Designing a nanobody against a PiggyBac-derived domain protein

The starting design is a nanobody (VHH) that lays its CDR3 loop alongside a strand of its target, a PiggyBac transposable element-derived protein domain-containing protein from Flavobacteriaceae. All structures and statements about binding here come from computed predictions, not measurements.

Target sequence: MFKILNIIGTIKGITYYRLNGEYVKRKSSPPSRDKILFDPRFTTVKANVTEFAAANMLAKSIYTGLQENVKIFKDSYFTSRLTGCCRKIIQKGRGAKGQREANVFNLPDALIGFQLHKKQIFNQIYWANKSILSNNARSNITVNIKNSSPIDLRNCPKSATHFVLTAVISSVSAHTWNRKIKKYQTTYPAANALGDTVQTPPLLCRKEHQDINLELNMPIKNSIPSNVAITVWLGIQYGKKIDNIFTSFVSGKAMECIAIV

Starting nanobody: QVQLQESGGGLVQPGGSLRLSCTASESLSSLDAMGWYRQISGKERELVARIYIKTGSTDYSDSVKGRFTITRDNTKNTVYLQMNSLKRGDTAVYYCNAKIERFGVEILIWGQGTQVTVSS

Predicted starting complex, target first:
Amino acid sequence: MFKILNIIGTIKGITYYRLNGEYVKRKSSPPSRDKILFDPRFTTVKANVTEFAAANMLAKSIYTGLQENVKIFKDSYFTSRLTGCCRKIIQKGRGAKGQREANVFNLPDALIGFQLHKKQIFNQIYWANKSILSNNARSNITVNIKNSSPIDLRNCPKSATHFVLTAVISSVSAHTWNRKIKKYQTTYPAANALGDTVQTPPLLCRKEHQDINLELNMPIKNSIPSNVAITVWLGIQYGKKIDNIFTSFVSGKAMECIAIV
Amino acid sequence: QVQLQESGGGLVQPGGSLRLSCTASESLSSLDAMGWYRQISGKERELVARIYIKTGSTDYSDSVKGRFTITRDNTKNTVYLQMNSLKRGDTAVYYCNAKIERFGVEILIWGQGTQVTVSS
């Protein structure tokens, strides 16, 4: 739904939006979509339209690689918030406005710290120190927590008996403007939007846990091109383990982008 | 992104010397630290030597102090480990390591490892 350009409302009686390549519908003799895109008075609008499409492509690549974790952790505005971060990344890209390279490495700090749920701040909920271990090829990535103690569980509900940590990787290729088709294209489709997920077993909330290793493997046979970013995510869920079945609570869960490798 | 190219291992007699090299694919100024860890067969990986890029300060394990020296060449994006007076106990796989710290998260990038064998 949030693939629509966010120029909301009306400019001189014309409602502007981009959905499935649609043209602008006129209310009282408004200009066509093509006239808007090529009219000098709308140059900033044209640049925003094309780069908003690129931001949506980056966002989709990321959440596709996160797979089912999106449904588990997201808030209602997750996709629009992620697209907003991706727009900031593109604004730091090389190239002409409206055609700038969409590459997470242009501004990885726009994504690091991103919460799948705006009101569930991972670093306020779970305090244990974490390290990211990567091999040179970035094909094997481990999230390591040397020690997790009960004091690190800052928002642990009194009814919780166990918690689960989830580590996720999601790859996102650079996207570049193709002058022939006048659209952005994924530079390395075979390495884009791939992911891996690993979880701890249910861990007792009231116990120390040492040397937690969450090992992730990028599901690709070939080498990972240098302009493919790997986003690394860590999440927590609280719940109860009854009869060897872990039931996660609806509230108190969080997932954050903790690194770009 | 940062990639590490290792070289310099091999077989040497006790009392001999080797020099390990590790070249980063980016400027050393983008890193917080570089150095070597080693894994002796049957033991956990341990720090050997580390240089902190901003300060130039160095750390050495007690077992190598006075024998090993870590240095850097910023123009080549390379750190070196000069290993002198080698002992049989120095036989291990040596891993180049780069450290980047961002927003309280430590990122460790490991080389593929270089075998050093000290035997007569």
């Amino acid at each position: 739904m949030f693939k629509i350009l966010n120029i909301i409302g009306t400019i001189k009686g014309i409602t502007y939006y981009r959905l499935n390549g649609e043209y602008v519908k006129r209310k009282s003799s408004p200009p066509s979509r093509d006239k808007i895109l090529f009219d000098p008075r709308f140059t900033t609008v044209k640049a925003n339209v094309t780069e908003f499409a690129a931001a949506n492509m980056l966002a989709k690549s990321i959440y596709t690689g996160l797979q089912e974790n999106v449904k588990i952790f997201k808030d209602s505005y997750f996709t629009s918030r992620l697209t907003g971060c991706c727009r900031k990344i593109i604004q730091k890209g090389r190239g002409a406005k409206g055609q700038r390279e969409a590459n997470v490495f242009n501004l990885p700090d726009a994504l690091i710290g991103f919460q799948l749920h705006k009101k569930q701040i991972f670093n306020q909920i779970y305090w244990a120190n974490k390290s990211i271990l990567s091999n040179n090829a970035r094909s094997n990535i481990t999230v390591n927590i040397k020690n997790s103690s009960p004091i690190d569980l800052r928002n642990c509900p009194k009814s919780a008996t166990h918690f689960v940590l989830t580590a996720v990787i999601s790859s996102v290729s650079a996207h570049t403007w193709n002058r022939k088709i006048k659209k952005y294209q994924t530079t390395y489709p075979a390495a884009n939007a791939l992911g891996d997920t690993v979880q701890t077993p249910p861990l007792l909330c009231r116990k120390e846990h040492q040397d937690i290793n969450l090992e992730l493997n990028m599901p690709i046979k070939n080498s990972i091109p240098s302009n493919v970013a790997i986003t690394v995510w860590l999440g927590i869920q609280y719940g109860k383990k009854i009869d060897n079945i872990f039931t996660s609570f609806v509230s108190g869960k969080a997932m954050e982008c903790i690194a770009i490798v | 992104q940062v990639q590490l190219q290792e070289s310099g291992g091999g077989l040497v007699q006790p009392g001999g010397s080797l020099r390990l090299s590790c070249t980063a694919s980016e400027s050393l100024s983008s890193l917080d630290a570089m150095g070597w860890y080693r894994q002796i067969s049957g033991k956990e990986r341990e720090l050997v030597a580390r240089i902190y890029i901003k300060t130039g300060s160095t750390d050495y394990s007690d077992s190598v102090k006075g024998r090993f020296t870590i240095t850097r060449d910023n123009t080549k994006n390379t750190v070196y480990l000069q290993m002198n007076s080698l002992k049989r106990g120095d036989t291990a796989v040596y891993y180049c390591n780069a450290k980047i710290e961002r927003f309280g998260v430590e990122i460790l990038i490991w080389g593929q490892g270089t075998q050093v064998t000290v035997s007569s």

Numbering runs sequentially along each chain, without an antibody scheme. Binder Glu106, Leu108 and framework Trp110 form backbone-to-backbone hydrogen bonds along target Ile132, Ser134 and Asn136. Beside this pairing, binder Val105 rests against target Lys130 and Ile132, and binder Ile107 against target Ile132 and Ala259. Further off, binder Phe103 meets target Asp109 and Ile112. Each round alters the parent, meaning the best design so far.

1. What does p.Ile107Thr + p.Leu108Ile do in CDR3? Prediction: Affinity falls, and the starting design remains the parent. Binder Thr107, smaller and more polar than isoleucine, still touches target Ile132 but no longer reaches Ala259. Binder Ile108 keeps the backbone bonds but loses contact with target Leu133, and the hydrogen bond from binder Glu106 to target Ser131 disappears. Thinner nonpolar packing is a plausible cause, though neither substitution is tested alone.

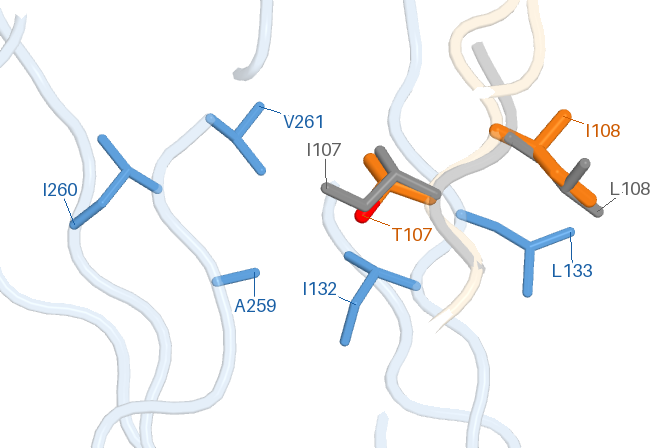
The site of p.Ile107Thr + p.Leu108Ile, with old side chains gray, new ones orange, and target residues including Ile132, Leu133 and Ala259 blue. Here and below, any dashes link polar atoms that lie close in one sampled model; the text follows the consensus of the predictions, so the two can differ.

2. How does p.Lys54Arg fare in CDR2? Prediction: Affinity falls, so lysine stays. Both side chains are positively charged, and neither makes lasting contact with the target. The contacts do not explain this loss.

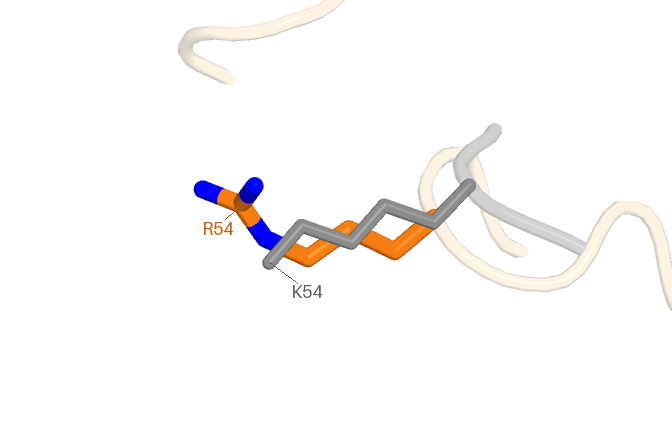
The p.Lys54Arg substitution, with no target residue near enough to draw.

3. What follows from p.Ile100Arg, early in CDR3? Prediction: There is a steep fall in affinity, and the parent is unchanged. Binder Ile100 has no stable contact with the target, yet with arginine there the nanobody cannot be placed reliably. Isoleucine may support the shape of the loop in a way that a long, charged side chain cannot.

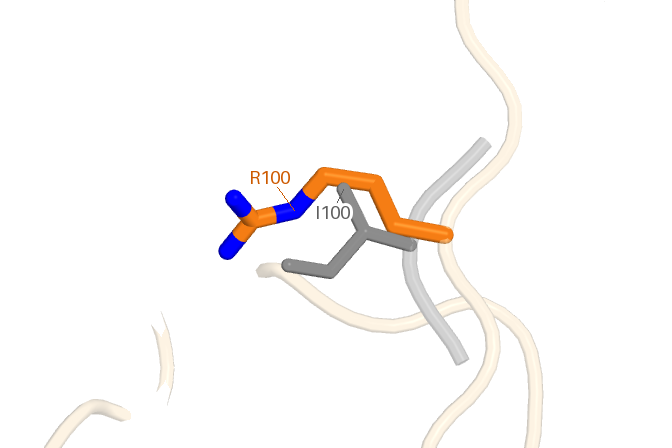
A close view of p.Ile100Arg, with no target residue within drawing range.

4. What happens with p.Leu108Gln, in the stretch paired with the target strand? Prediction: Affinity rises, and this variant becomes the parent. Like leucine, binder Gln108 bonds through its backbone to target Ile132 and Ser134 and leans on Leu133. Elsewhere, binder Gln1 moves from target Phe105 to Val261, and binder Glu106 loses its hydrogen bond and packing with target Ser131. These changes offer no clear reason for the gain. Glutamine may suit a partly exposed site, with its methylene groups against the target and its neutral amide in water.

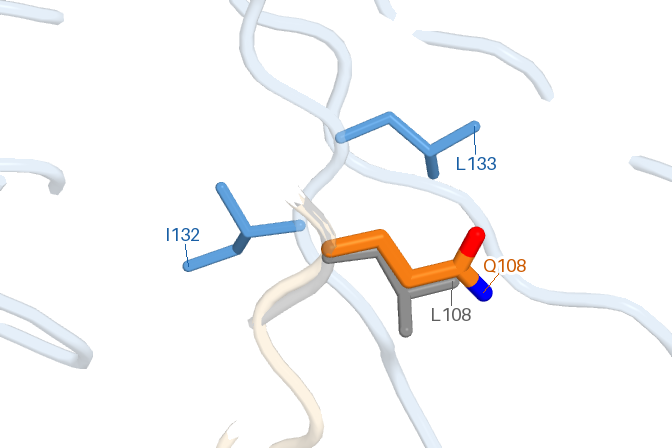
The p.Leu108Gln substitution beside target Ile132 and Leu133.

5. What is the effect of p.Arg102Ser + p.Phe103His in the middle of CDR3? Prediction: Affinity rises, and both substitutions join Gln108 in the new parent. Binder Phe103 only packs against target Asp109 and Ile112, whereas histidine keeps the Ile112 contact and hydrogen bonds to Asp109, which lies in a helix. Binder Ser102 grazes target Ile112, where arginine has no lasting contact. A ring that can donate a hydrogen bond seems well matched to this mixed acidic and nonpolar patch, but the gain belongs to the pair.

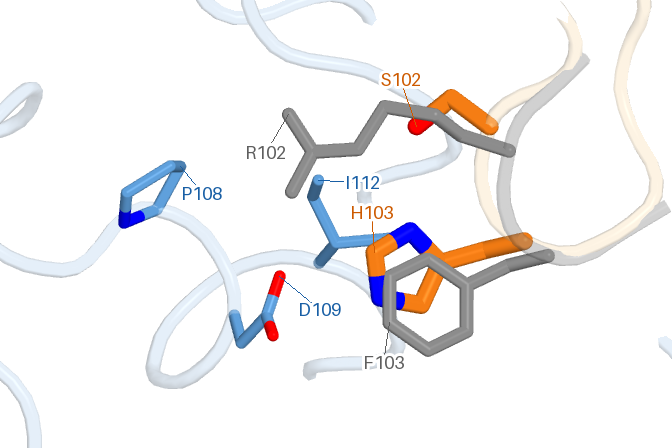
The p.Arg102Ser + p.Phe103His pair near target Pro108, Asp109 and Ile112.

6. How does the design respond to p.Ile107Trp? Prediction: Affinity falls sharply, and isoleucine is kept. In the current parent, binder Ile107 sits against Val261 on a target strand. With tryptophan, no dependable bound arrangement emerges. Its large double ring probably needs more room than is available beside the paired backbones.

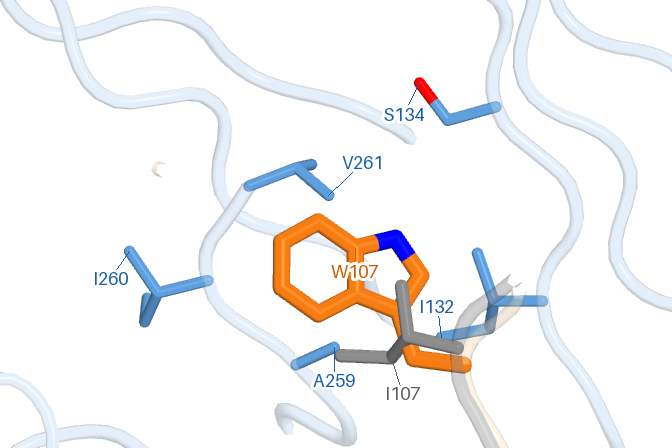
The p.Ile107Trp substitution among target Ile132, Ser134, Ala259, Ile260 and Val261.

7. What does p.Glu106Tyr do next door? Prediction: A large fall in affinity leaves the parent in place. Binder Glu106 holds target Ile132 backbone to backbone, while the tyrosine variant's position on the target is uncertain. Tyrosine could in principle make the same bond, so that contact does not explain the result. Losing the charge or adding a bulky ring may unsettle the loop.

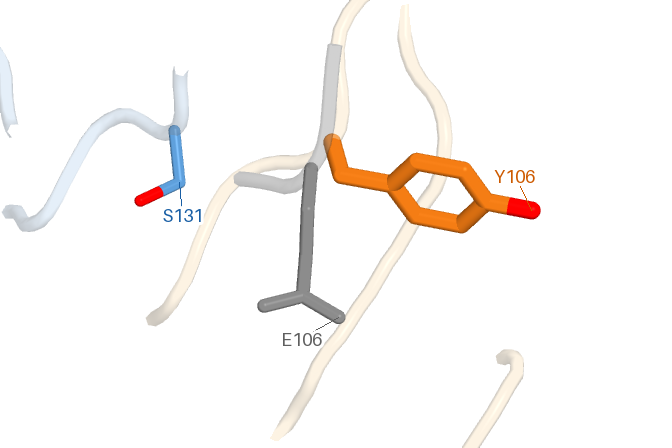
The p.Glu106Tyr variant laid onto the parent's pose, beside target Ser131.

8. What comes of p.Ile107Tyr? Prediction: Affinity falls far below that of the parent, which is retained. The contact between binder Ile107 and target Val261 gives way to a complex that cannot be modelled with confidence. Together with tryptophan, this suggests that the site accommodates a compact aliphatic group better than a broad aromatic one.

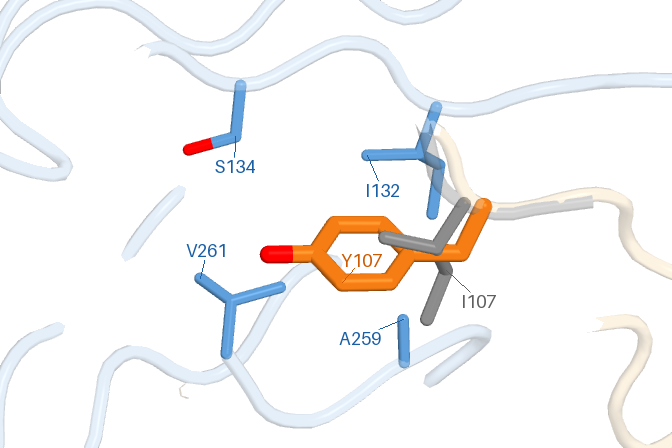
The p.Ile107Tyr substitution with target Ile132, Ser134, Ala259 and Val261.

9. How does p.Lys99Ala fare near the base of CDR3? Prediction: Affinity holds about level, and the parent keeps its lysine. Neither residue engages the target in a sustained way. Removing the charge and most of the side chain makes little difference, so binder Lys99 appears to contribute little to the interface.

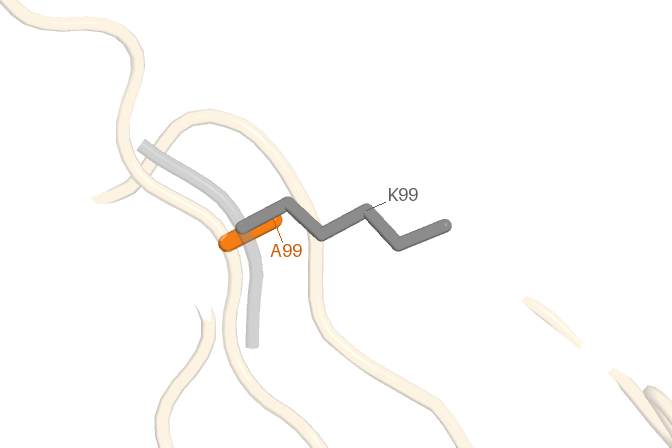
The p.Lys99Ala substitution, with no target residue close enough to appear.

10. What happens when p.Ile107Leu + p.Gln108Lys is introduced? Prediction: Affinity falls steeply, and neither substitution is carried forward. Binder Leu107 keeps the contact with target Val261 and adds one with Ile132. Binder Lys108 preserves the backbone bonds but loses glutamine's packing on target Leu133. That loss, the new positive charge or leucine's different branching could each be responsible. An added contact is thus no guarantee of higher predicted affinity.

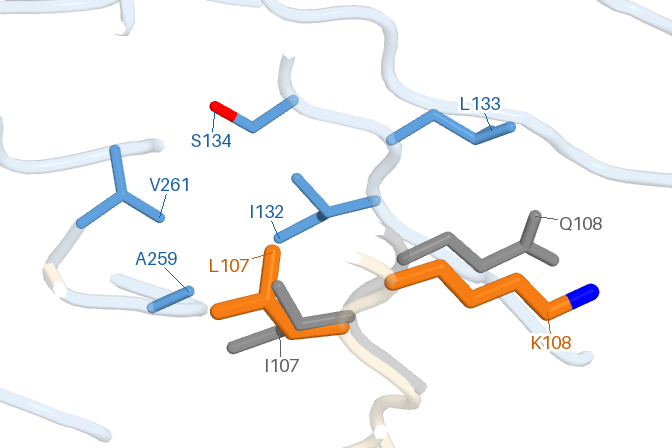
The p.Ile107Leu + p.Gln108Lys pair facing target Ile132, Leu133, Ser134, Ala259 and Val261.

11. What is the result of p.Ser102Arg + p.Gln108Arg? Prediction: The pair brings a large fall in affinity and is set aside. In the parent, binder Ser102 brushes target Ile112, while binder Gln108 pairs with the target strand and touches its Leu133. The variant has no trustworthy placement. Because earlier parents do dock with Arg102, suspicion leans toward Arg108. A poor fit for long, positive side chains there would agree with round 10, but neither round isolates it.

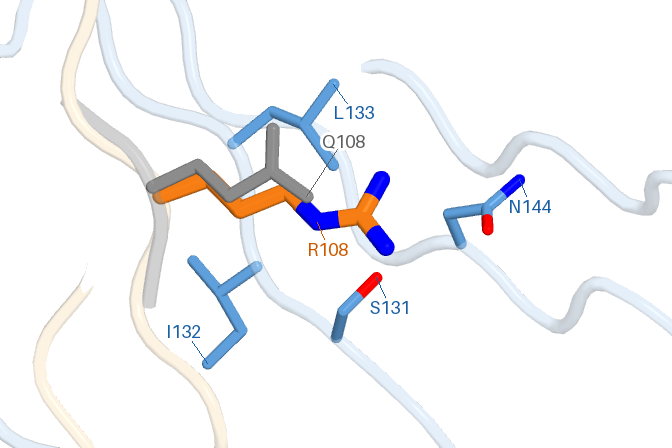
The p.Gln108Arg substitution, with the variant laid onto the parent's pose near target Ser131, Ile132, Leu133 and Asn144.

12. What does p.Ile109Ser do at the end of CDR3? Prediction: Affinity falls a long way, so the parent stands. Binder Ile109 only skims target Ser134 and Asn136, and serine retains just the light touch on Ser134. So small a change hardly accounts for the loss. Isoleucine may help brace the loop, since it favors an extended backbone more than serine does.

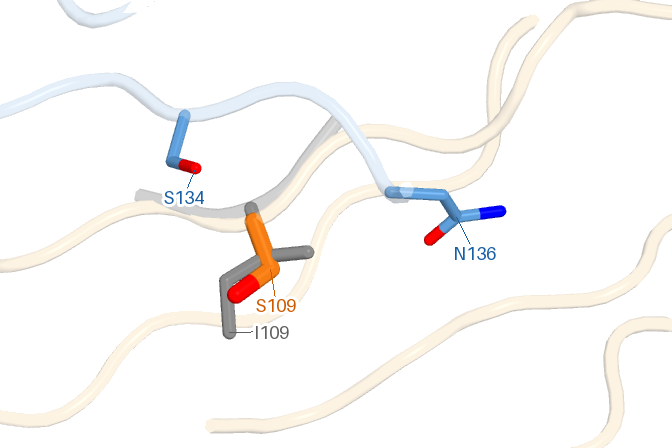
The p.Ile109Ser substitution next to target Ser134 and Asn136.

13. How does p.Ile107Asp compare with the parent? Prediction: Affinity falls heavily, and isoleucine stays. Binder Ile107 offers target Val261 a nonpolar partner, whereas the aspartate variant finds no convincing position on the target. Stripping water from a carboxylate to set it against a hydrophobic surface is costly, which probably explains the loss.

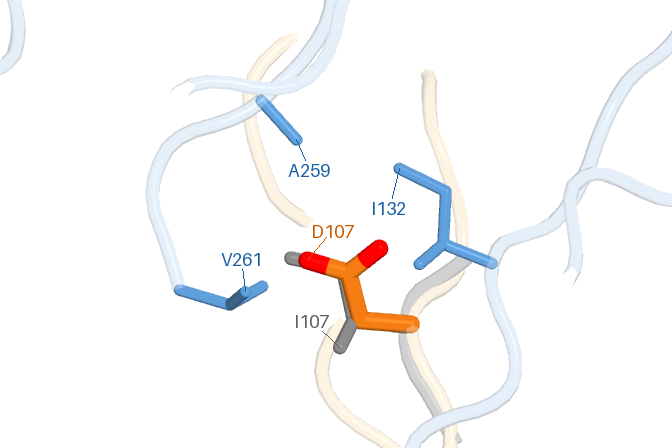
The p.Ile107Asp variant overlaid on the parent's pose, with target Ile132, Ala259 and Val261.

14. What follows from p.Ser102Leu + p.His103Arg? Prediction: The parent is kept, as affinity falls sharply. Binder Leu102, like serine, makes only glancing contact with target Ile112. Binder Arg103 still rests on target Ile112 and now hydrogen bonds to its backbone, but histidine's bond to target Asp109 is gone. Opposite charges alone evidently do not secure a salt bridge here. The lost bond may matter, although the effects of the two substitutions cannot be separated.

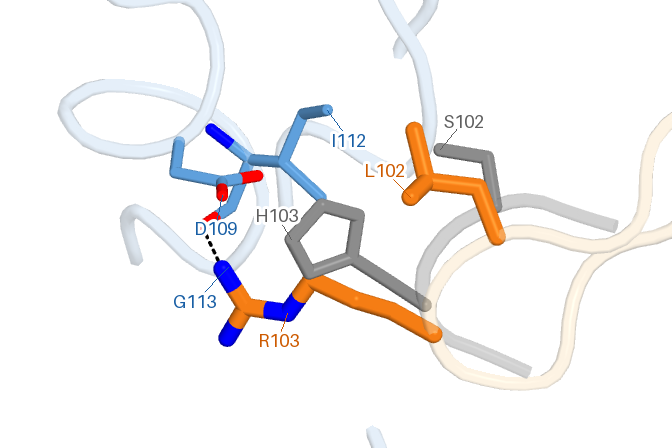
The p.Ser102Leu + p.His103Arg pair beside target Asp109, Ile112 and Gly113.

The best design overall is the parent from round 5, carrying p.Arg102Ser + p.Phe103His + p.Leu108Gln. Its predicted affinity is far above that of the start, and its interface is modelled with moderate confidence.

Final nanobody: QVQLQESGGGLVQPGGSLRLSCTASESLSSLDAMGWYRQISGKERELVARIYIKTGSTDYSDSVKGRFTITRDNTKNTVYLQMNSLKRGDTAVYYCNAKIESHGVEIQIWGQGTQVTVSS

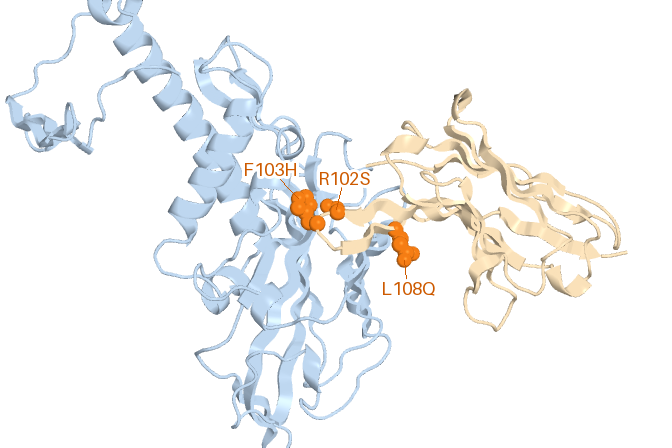
The whole final complex, with the target pale blue, the binder pale orange and the side chains that differ from the start as orange spheres.

Against this target, the predictions favor a binder that pairs its backbone with the target strand at Ile132 and Ser134, using binder Glu106, Gln108 and Trp110. Side chains pack around that pairing: binder Val105 covers target Lys130 to Ile132, binder Ile107 meets target Val261, and binder Gln108 and Trp110 share target Leu133. In the framework, binder Gln1 rests on target Arg138 and Val261, and binder Leu4 makes a backbone hydrogen bond to target Asn136.

At binder position 107 they favor compact, nonpolar isoleucine, and at 108 neutral, polar glutamine. At 103 they favor histidine, tested together with Ser102, which both bonds to target Asp109 and touches Ile112. They argue against large aromatics or aspartate at binder position 107, tyrosine at 106 and, less certainly because the substitutions come in pairs, positive side chains at 108 or arginine at 103. They also favor keeping binder Lys54, Ile100 and Ile109, where the replacements tried lower predicted affinity despite little or no contact with the target.